Reshaping a nanobody against a Bacillales Nudix hydrolase

The starting design is a nanobody that lays its CDR3 loop across the strands of a Nudix hydrolase domain-containing protein from Bacillales. Every structure and binding outcome here comes from computational prediction rather than measurement.

Target sequence: MSYHIRVRAGAIIIENGRILLTEYNDPRRGVVYDFPAGGVEPKETIMETVKREAKEEACVDVEVGPLAFVYEYEPQLNGEKFGPTHTLVMMFDCTLQNGTVARMPEKPDHNQTAVKWLPLEQLNDIQLYANIGKQIQDYAINKRNIDLIEEYKL

Starting nanobody: QVQLQESGGGLVQAGGSLRLSCAASGSVSDNLDFGWYRQAPGKEREQVAGITSDGSTNYADSVKGRFTISRDNDTVYLQMNSLKPEDTAVYYCAAFDLRSSGMFGYSSYWGQGTQVTVSS

Structure prediction before any mutation:
Amino acid sequence: MSYHIRVRAGAIIIENGRILLTEYNDPRRGVVYDFPAGGVEPKETIMETVKREAKEEACVDVEVGPLAFVYEYEPQLNGEKFGPTHTLVMMFDCTLQNGTVARMPEKPDHNQTAVKWLPLEQLNDIQLYANIGKQIQDYAINKRNIDLIEEYKL
Amino acid sequence: QVQLQESGGGLVQAGGSLRLSCAASGSVSDNLDFGWYRQAPGKEREQVAGITSDGSTNYADSVKGRFTISRDNDTVYLQMNSLKPEDTAVYYCAAFDLRSSGMFGYSSYWGQGTQVTVSS
């Protein structure tokens, strides 16, 4: 029997004390924020996934830096609240390439309402799909590699 | 976009069986996970069964051995045997798009639910 862990990858983009987020109007949660990220596709490297997702979700071209952290969703420990697929999310510290300005894509994902720069200080005052505001703030200060963030321990 | 329509709910006596169906339509792809969830009045919604896009299944402890999730093309089923009064709830089908944006799916899709009532 095969057991499949889905890998997703995405971009943490911090400039001048602000982080780039995608905004959604979630039918059950109201205004919720997330990061440019998505599933690794066949024949695509993790770094290529990060670049593609940043372009698709926020219209930015990025230089992909070091891995900032890994987030794990383990379905059984979390009542399958995000579905039955065990997922690892690899988030990379990225910088914008010259000439790119973050904006809403012409074909946004369902319920996406904005692309926004928010002050890092506000991360504890907003609703993130994964409740990792503190971990992001700690990363921004220390720039040290990789804590595993597990949803069931938040 | 994915639309989900549940059917097959109803009233059944304890020990009986029901089969729920979830018809998926719209932009249905091979990358969807599906799950059955239930919510009794005054309680939180709970997971019942899940099926991944590659066919792996899992179940809540309370239904293991009695319920079976399966998928045939764009239709997902929940076979419910040996039903108990505590299985009474509204049952929801949900889909999760594995290619969705973000760290987690904002791209979940939910049906309107079907009532299952198990009388003693």

Numbering is sequential along each chain, not by an antibody scheme. Binder M103 sits among target F35, Y71, V89, M91 and I132, and binder F104 lies against target Y71, Y73 and F82. The nearby CDR3 backbone hydrogen-bonds to target R8, D34, A37 and E57. Alongside, the target loop from E80 to T85 meets binder D33, Y37, Q47, T52, N58 and F96. Each trial is compared with the baseline, the best design so far.

Trial 1, F96K+F104Y+Y106L, is predicted to diminish binding greatly. In the baseline, binder F96 rests on target F82 and G83, F104 on the target's aromatic cluster, and Y106 on target Y129. The variant has no reliable pose. A charged lysine beside a target ring could be costly, but no substitution is isolated.

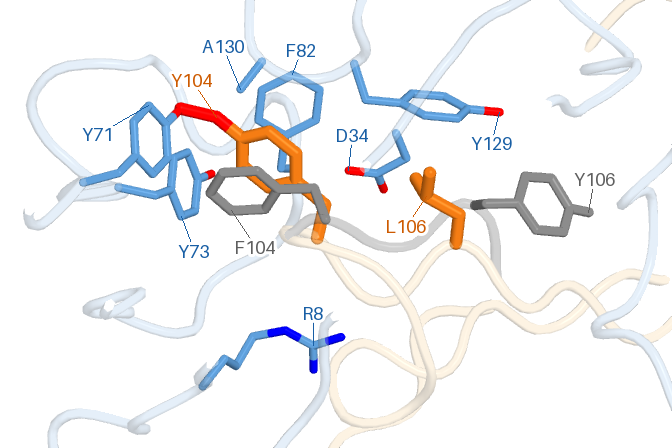
F104Y+Y106L near target Y71, F82 and Y129, with old side chains gray, new ones orange and target residues blue. Only one of the repeated predictions is pictured each time, with dashes for its possible hydrogen bonds; the text goes by what most predictions agree on, which may be fewer bonds.

Trial 2, D33S+T52H+F104I+Y106H, leaves computed binding about level and is not kept. Binder S33 loses the hydrogen bond to target T85, while H52 gains one to the backbone of target P84. I104 retains the ring's three aromatic partners and adds target T87 and A130, and H106 adds target Y24. Gains and losses may cancel, and position 104 apparently need not be aromatic.

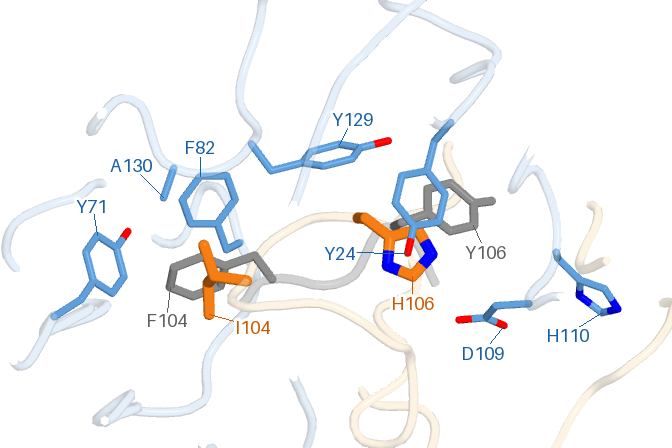
F104I+Y106H with target Y24, Y71, F82 and Y129.

With trial 3, I51L+F96L+F104I, computed binding goes down sharply. No dependable placement emerges. Binder I51 only grazes target P84 in the baseline, and F104I is tolerated in trial 2, so suspicion falls on removing the F96 ring from target F82 and G83.

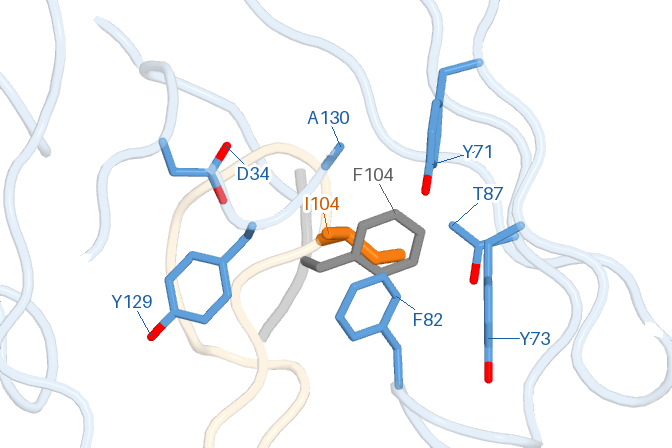
F104I with target Y71, Y73, F82 and T87.

Trial 4, D33N+G102M+F104M+Y106S, sends computed binding far down, and the new contacts are uncertain. Baseline G102 hydrogen-bonds through its backbone to target R8, A37 and E57, a close approach that a side chain might disturb. Losing the rings at binder 104 and 106 could also contribute.

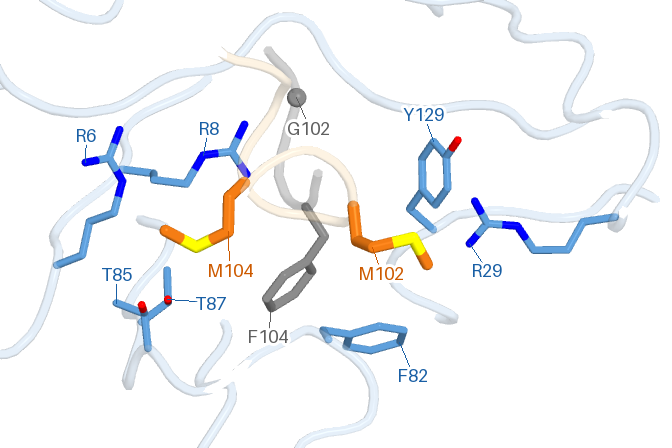
G102M+F104M with target R6, R8, F82 and Y129.

Trial 5, S56F+M103L+S108A, is predicted to boost binding and becomes the baseline. In CDR2, F56 packs against target Y3, where serine has no steady partner. L103 keeps the backbone bonds to target R8 and D34 and the packing with F35, V89 and M91, trading Y71 and I132 for contact with D34. Binder 108 stays free of steady contacts. Either the added ring or leucine's compact shape could explain the gain.

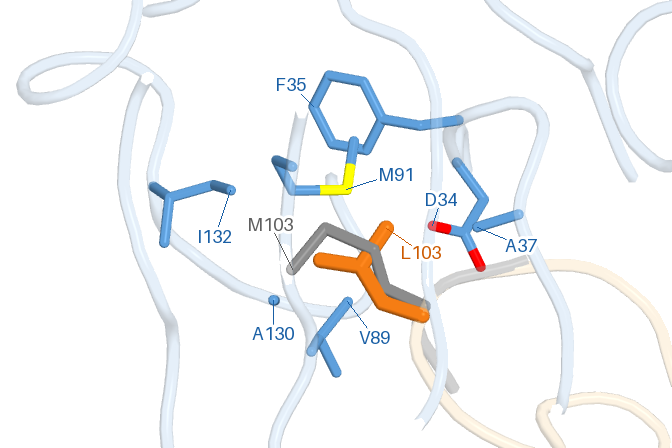
M103L among target D34, F35, V89 and M91.

In trial 6, F96I+S107F+Y109F, computed binding drops steeply. Baseline Y109 lies against target H110, which binder S107 just brushes. The variant cannot be placed with confidence, so crowding near target H110 and loss of the F96 ring both remain possible causes.

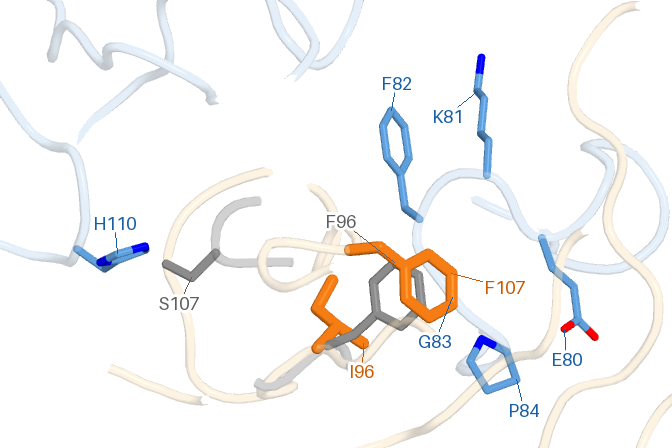
F96I+S107F laid onto the earlier design's pose, with target F82, G83 and H110.

Trial 7, F34S+F56E+F104Y, is predicted to diminish binding severely. Binder E56 gives up the packing on target Y3. Y104 retains target F82, meets Y129 and makes a backbone bond to D34, but leaves Y71, Y73 and A130, perhaps because its hydroxyl fits poorly there. Binder 34 hardly touches the target before or after, so any cost from serine may lie in the nanobody's own packing.

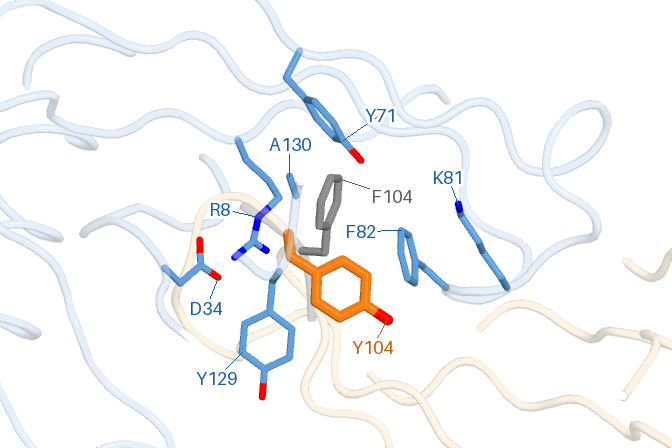
F104Y with target D34, Y71, F82 and Y129.

For trial 8, L98F+G102K+L103M, computed binding goes down a long way. K102 reaches target Y24 and Y129 but loses glycine's backbone bond to target A37. F98 adds packing on target R8, and M103 still fills the hydrophobic pocket. Since methionine is accommodated in the starting design, the lysine or the bulkier F98 seems likelier to be responsible.

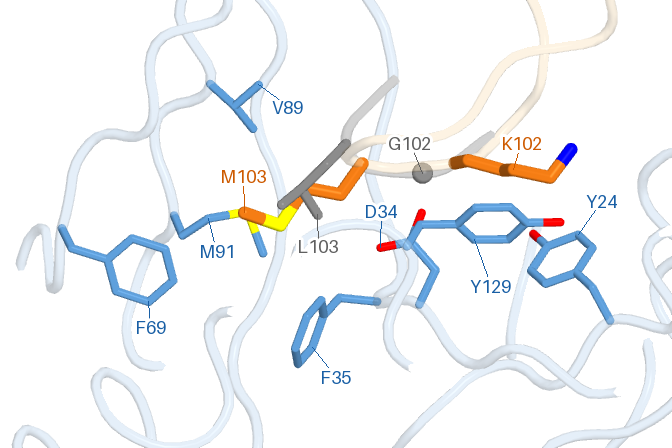
G102K+L103M with target Y24, F35, M91 and Y129.

Trial 9, F34P+G50F+F104L+Y109R, brings a large fall in computed binding, with no trustworthy pose. Baseline G50 sits close to target E80 and P84, where a ring may not fit, and proline at binder 34 could distort the fold. The rings that meet target F82 and H110 are replaced too, so the cause is unresolved.

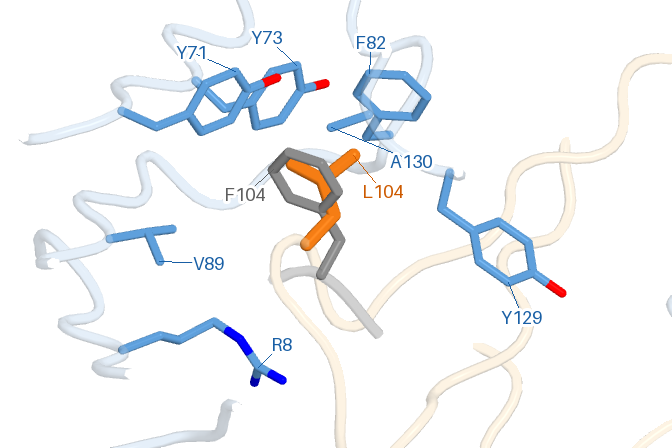
F104L with target Y71, Y73, F82 and A130.

Trial 10, N58S+F96N+G102D, is predicted to diminish binding heavily, and the variant finds no settled position. Baseline N58 hydrogen-bonds to target Q76 and E80, which serine may be too short to reach. Asparagine offers little to replace the flat face of F96, and aspartate at binder 102 would put negative charge near target D34.

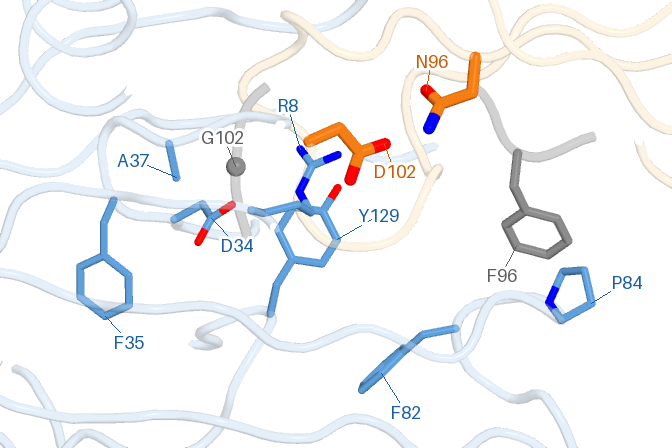
F96N+G102D with target R8, D34, A37 and F82.

With trial 11, S53D+D54T+G105P, computed binding goes up, and all three substitutions carry forward. Binder 53, previously without a steady contact, now forms a salt bridge with target R6. T54 exchanges a hydrogen bond to target H4 for one to the S2 backbone, while packing on H4. P105 only skims target F82 but may stiffen CDR3. The new charge pair is an attractive explanation, though it is not tested alone.

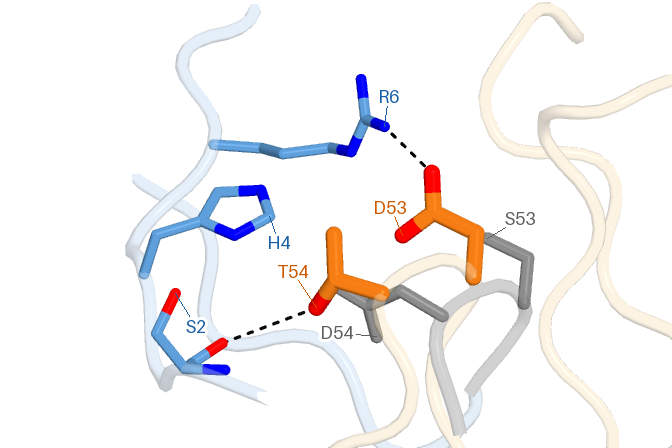
S53D+D54T with target S2, H4 and R6.

Trial 12, N31K+L98I+Y106P, takes computed binding sharply down. I98 keeps target R6 and R8 but loses T85. P106 gives up target D34 and F82, while gaining Y24 and a backbone bond to Y129. In CDR1, K31 loses asparagine's faint contact with target R6, possibly through repulsion between positive charges. The contacts alone do not account for so large a fall.

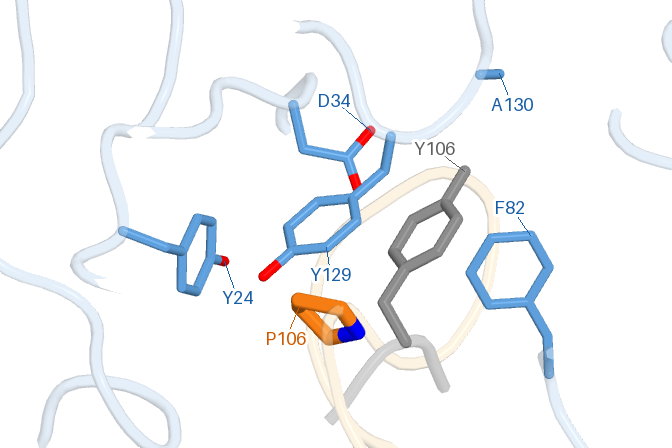
Y106P with target Y24, D34, F82 and Y129.

Trial 13, G55Q+F96M+S101H+G102L, is predicted to diminish binding greatly. Baseline S101 hydrogen-bonds to target E57 and D109, next to the backbone bonds of binder G102. Two larger side chains plausibly crowd this polar site, but F96 changes as well, and there is no reliable pose to inspect.

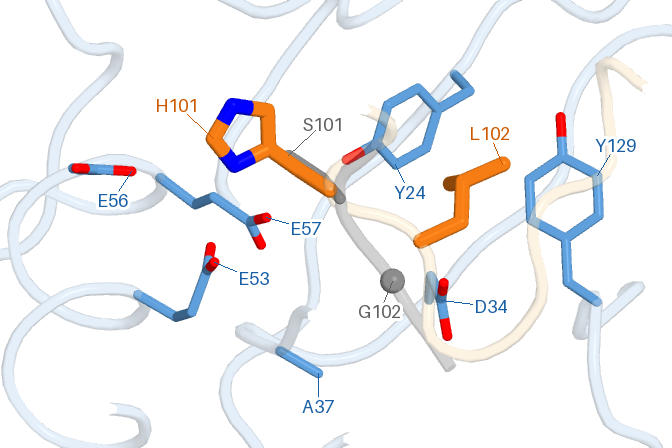
S101H+G102L with target Y24, D34, A37 and E57.

Trial 14, G55Y+D97E+L98I+Y106P, is predicted to boost binding and becomes the baseline. Y55 packs on target M1, which glycine scarcely reaches, while binder 97 still has no steady contact. I98 keeps only target R6, and P106 loses nearly all of tyrosine's packing. Elsewhere, binder D33 gains a salt bridge to target R6, and binder R99 gains one to target D34 and takes over from S100 a backbone bond to target R8. This suggests that CDR3 has resettled. Trial 12 puts the same L98I+Y106P on the same baseline, so the difference lies in omitting N31K, adding G55Y+D97E, or both.

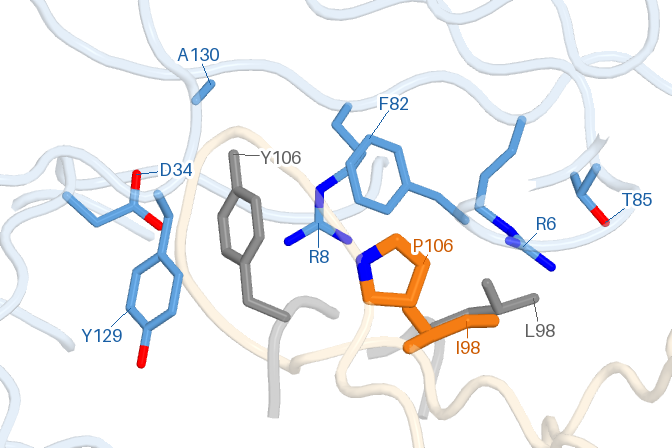
L98I+Y106P with target R6, R8, F82 and Y129.

In trial 15, N58T+S100V+L103R+F104Q, computed binding goes down steeply, and the variant has no credible placement. Baseline L103 and F104 cover target F35, Y71, Y73, V89 and M91, a largely nonpolar surface that probably suits neither arginine nor glutamine. The hydrogen bonds from binder N58 to target E80 and binder S100 to target D109 are also at risk.

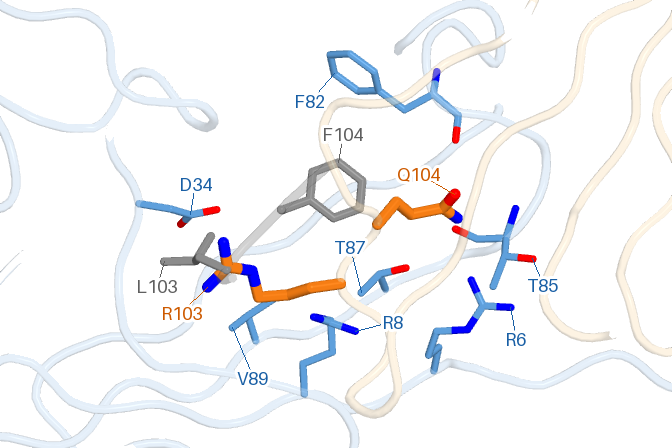
L103R+F104Q laid onto the earlier design's pose, with target R8, D34, F82 and V89.

The best design overall comes from trial 14, with computed binding far above the start and a confidently predicted interface. It carries S53D+D54T+G55Y+S56F+D97E+L98I+M103L+G105P+Y106P+S108A.

Final nanobody: QVQLQESGGGLVQAGGSLRLSCAASGSVSDNLDFGWYRQAPGKEREQVAGITDTYFTNYADSVKGRFTISRDNDTVYLQMNSLKPEDTAVYYCAAFEIRSSGLFPPSAYWGQGTQVTVSS

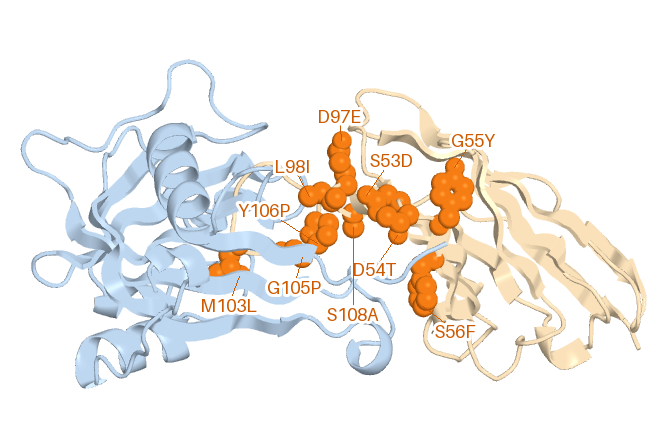
The whole final complex, target pale blue and binder pale orange, with side chains that differ from the start as orange spheres.

For this target, the predictions favor a hydrophobic CDR3 tip next to small residues. Leucine at binder 103 fills the pocket around target F35, V89 and M91, and phenylalanine at 104 meets the aromatic cluster, where isoleucine can be tolerated. Binder S101 and G102 allow close hydrogen bonding to target R8, A37 and D109, while binder F96 covers target F82. Around this core, the favored design pairs binder D33 and D53 with target R6, binder R99 with target D34, and binder Y37, Q47 and N58 with target E80. Aromatics at binder 55 and 56 rest on the target's N-terminal residues, and binder 106 can do without its aromatic ring.

The predictions argue against replacing binder F96 or G102, putting charge at 103, adding a polar group at 104, or placing lysine at 31. Every variant with one of these fares much worse, although each also carries other substitutions.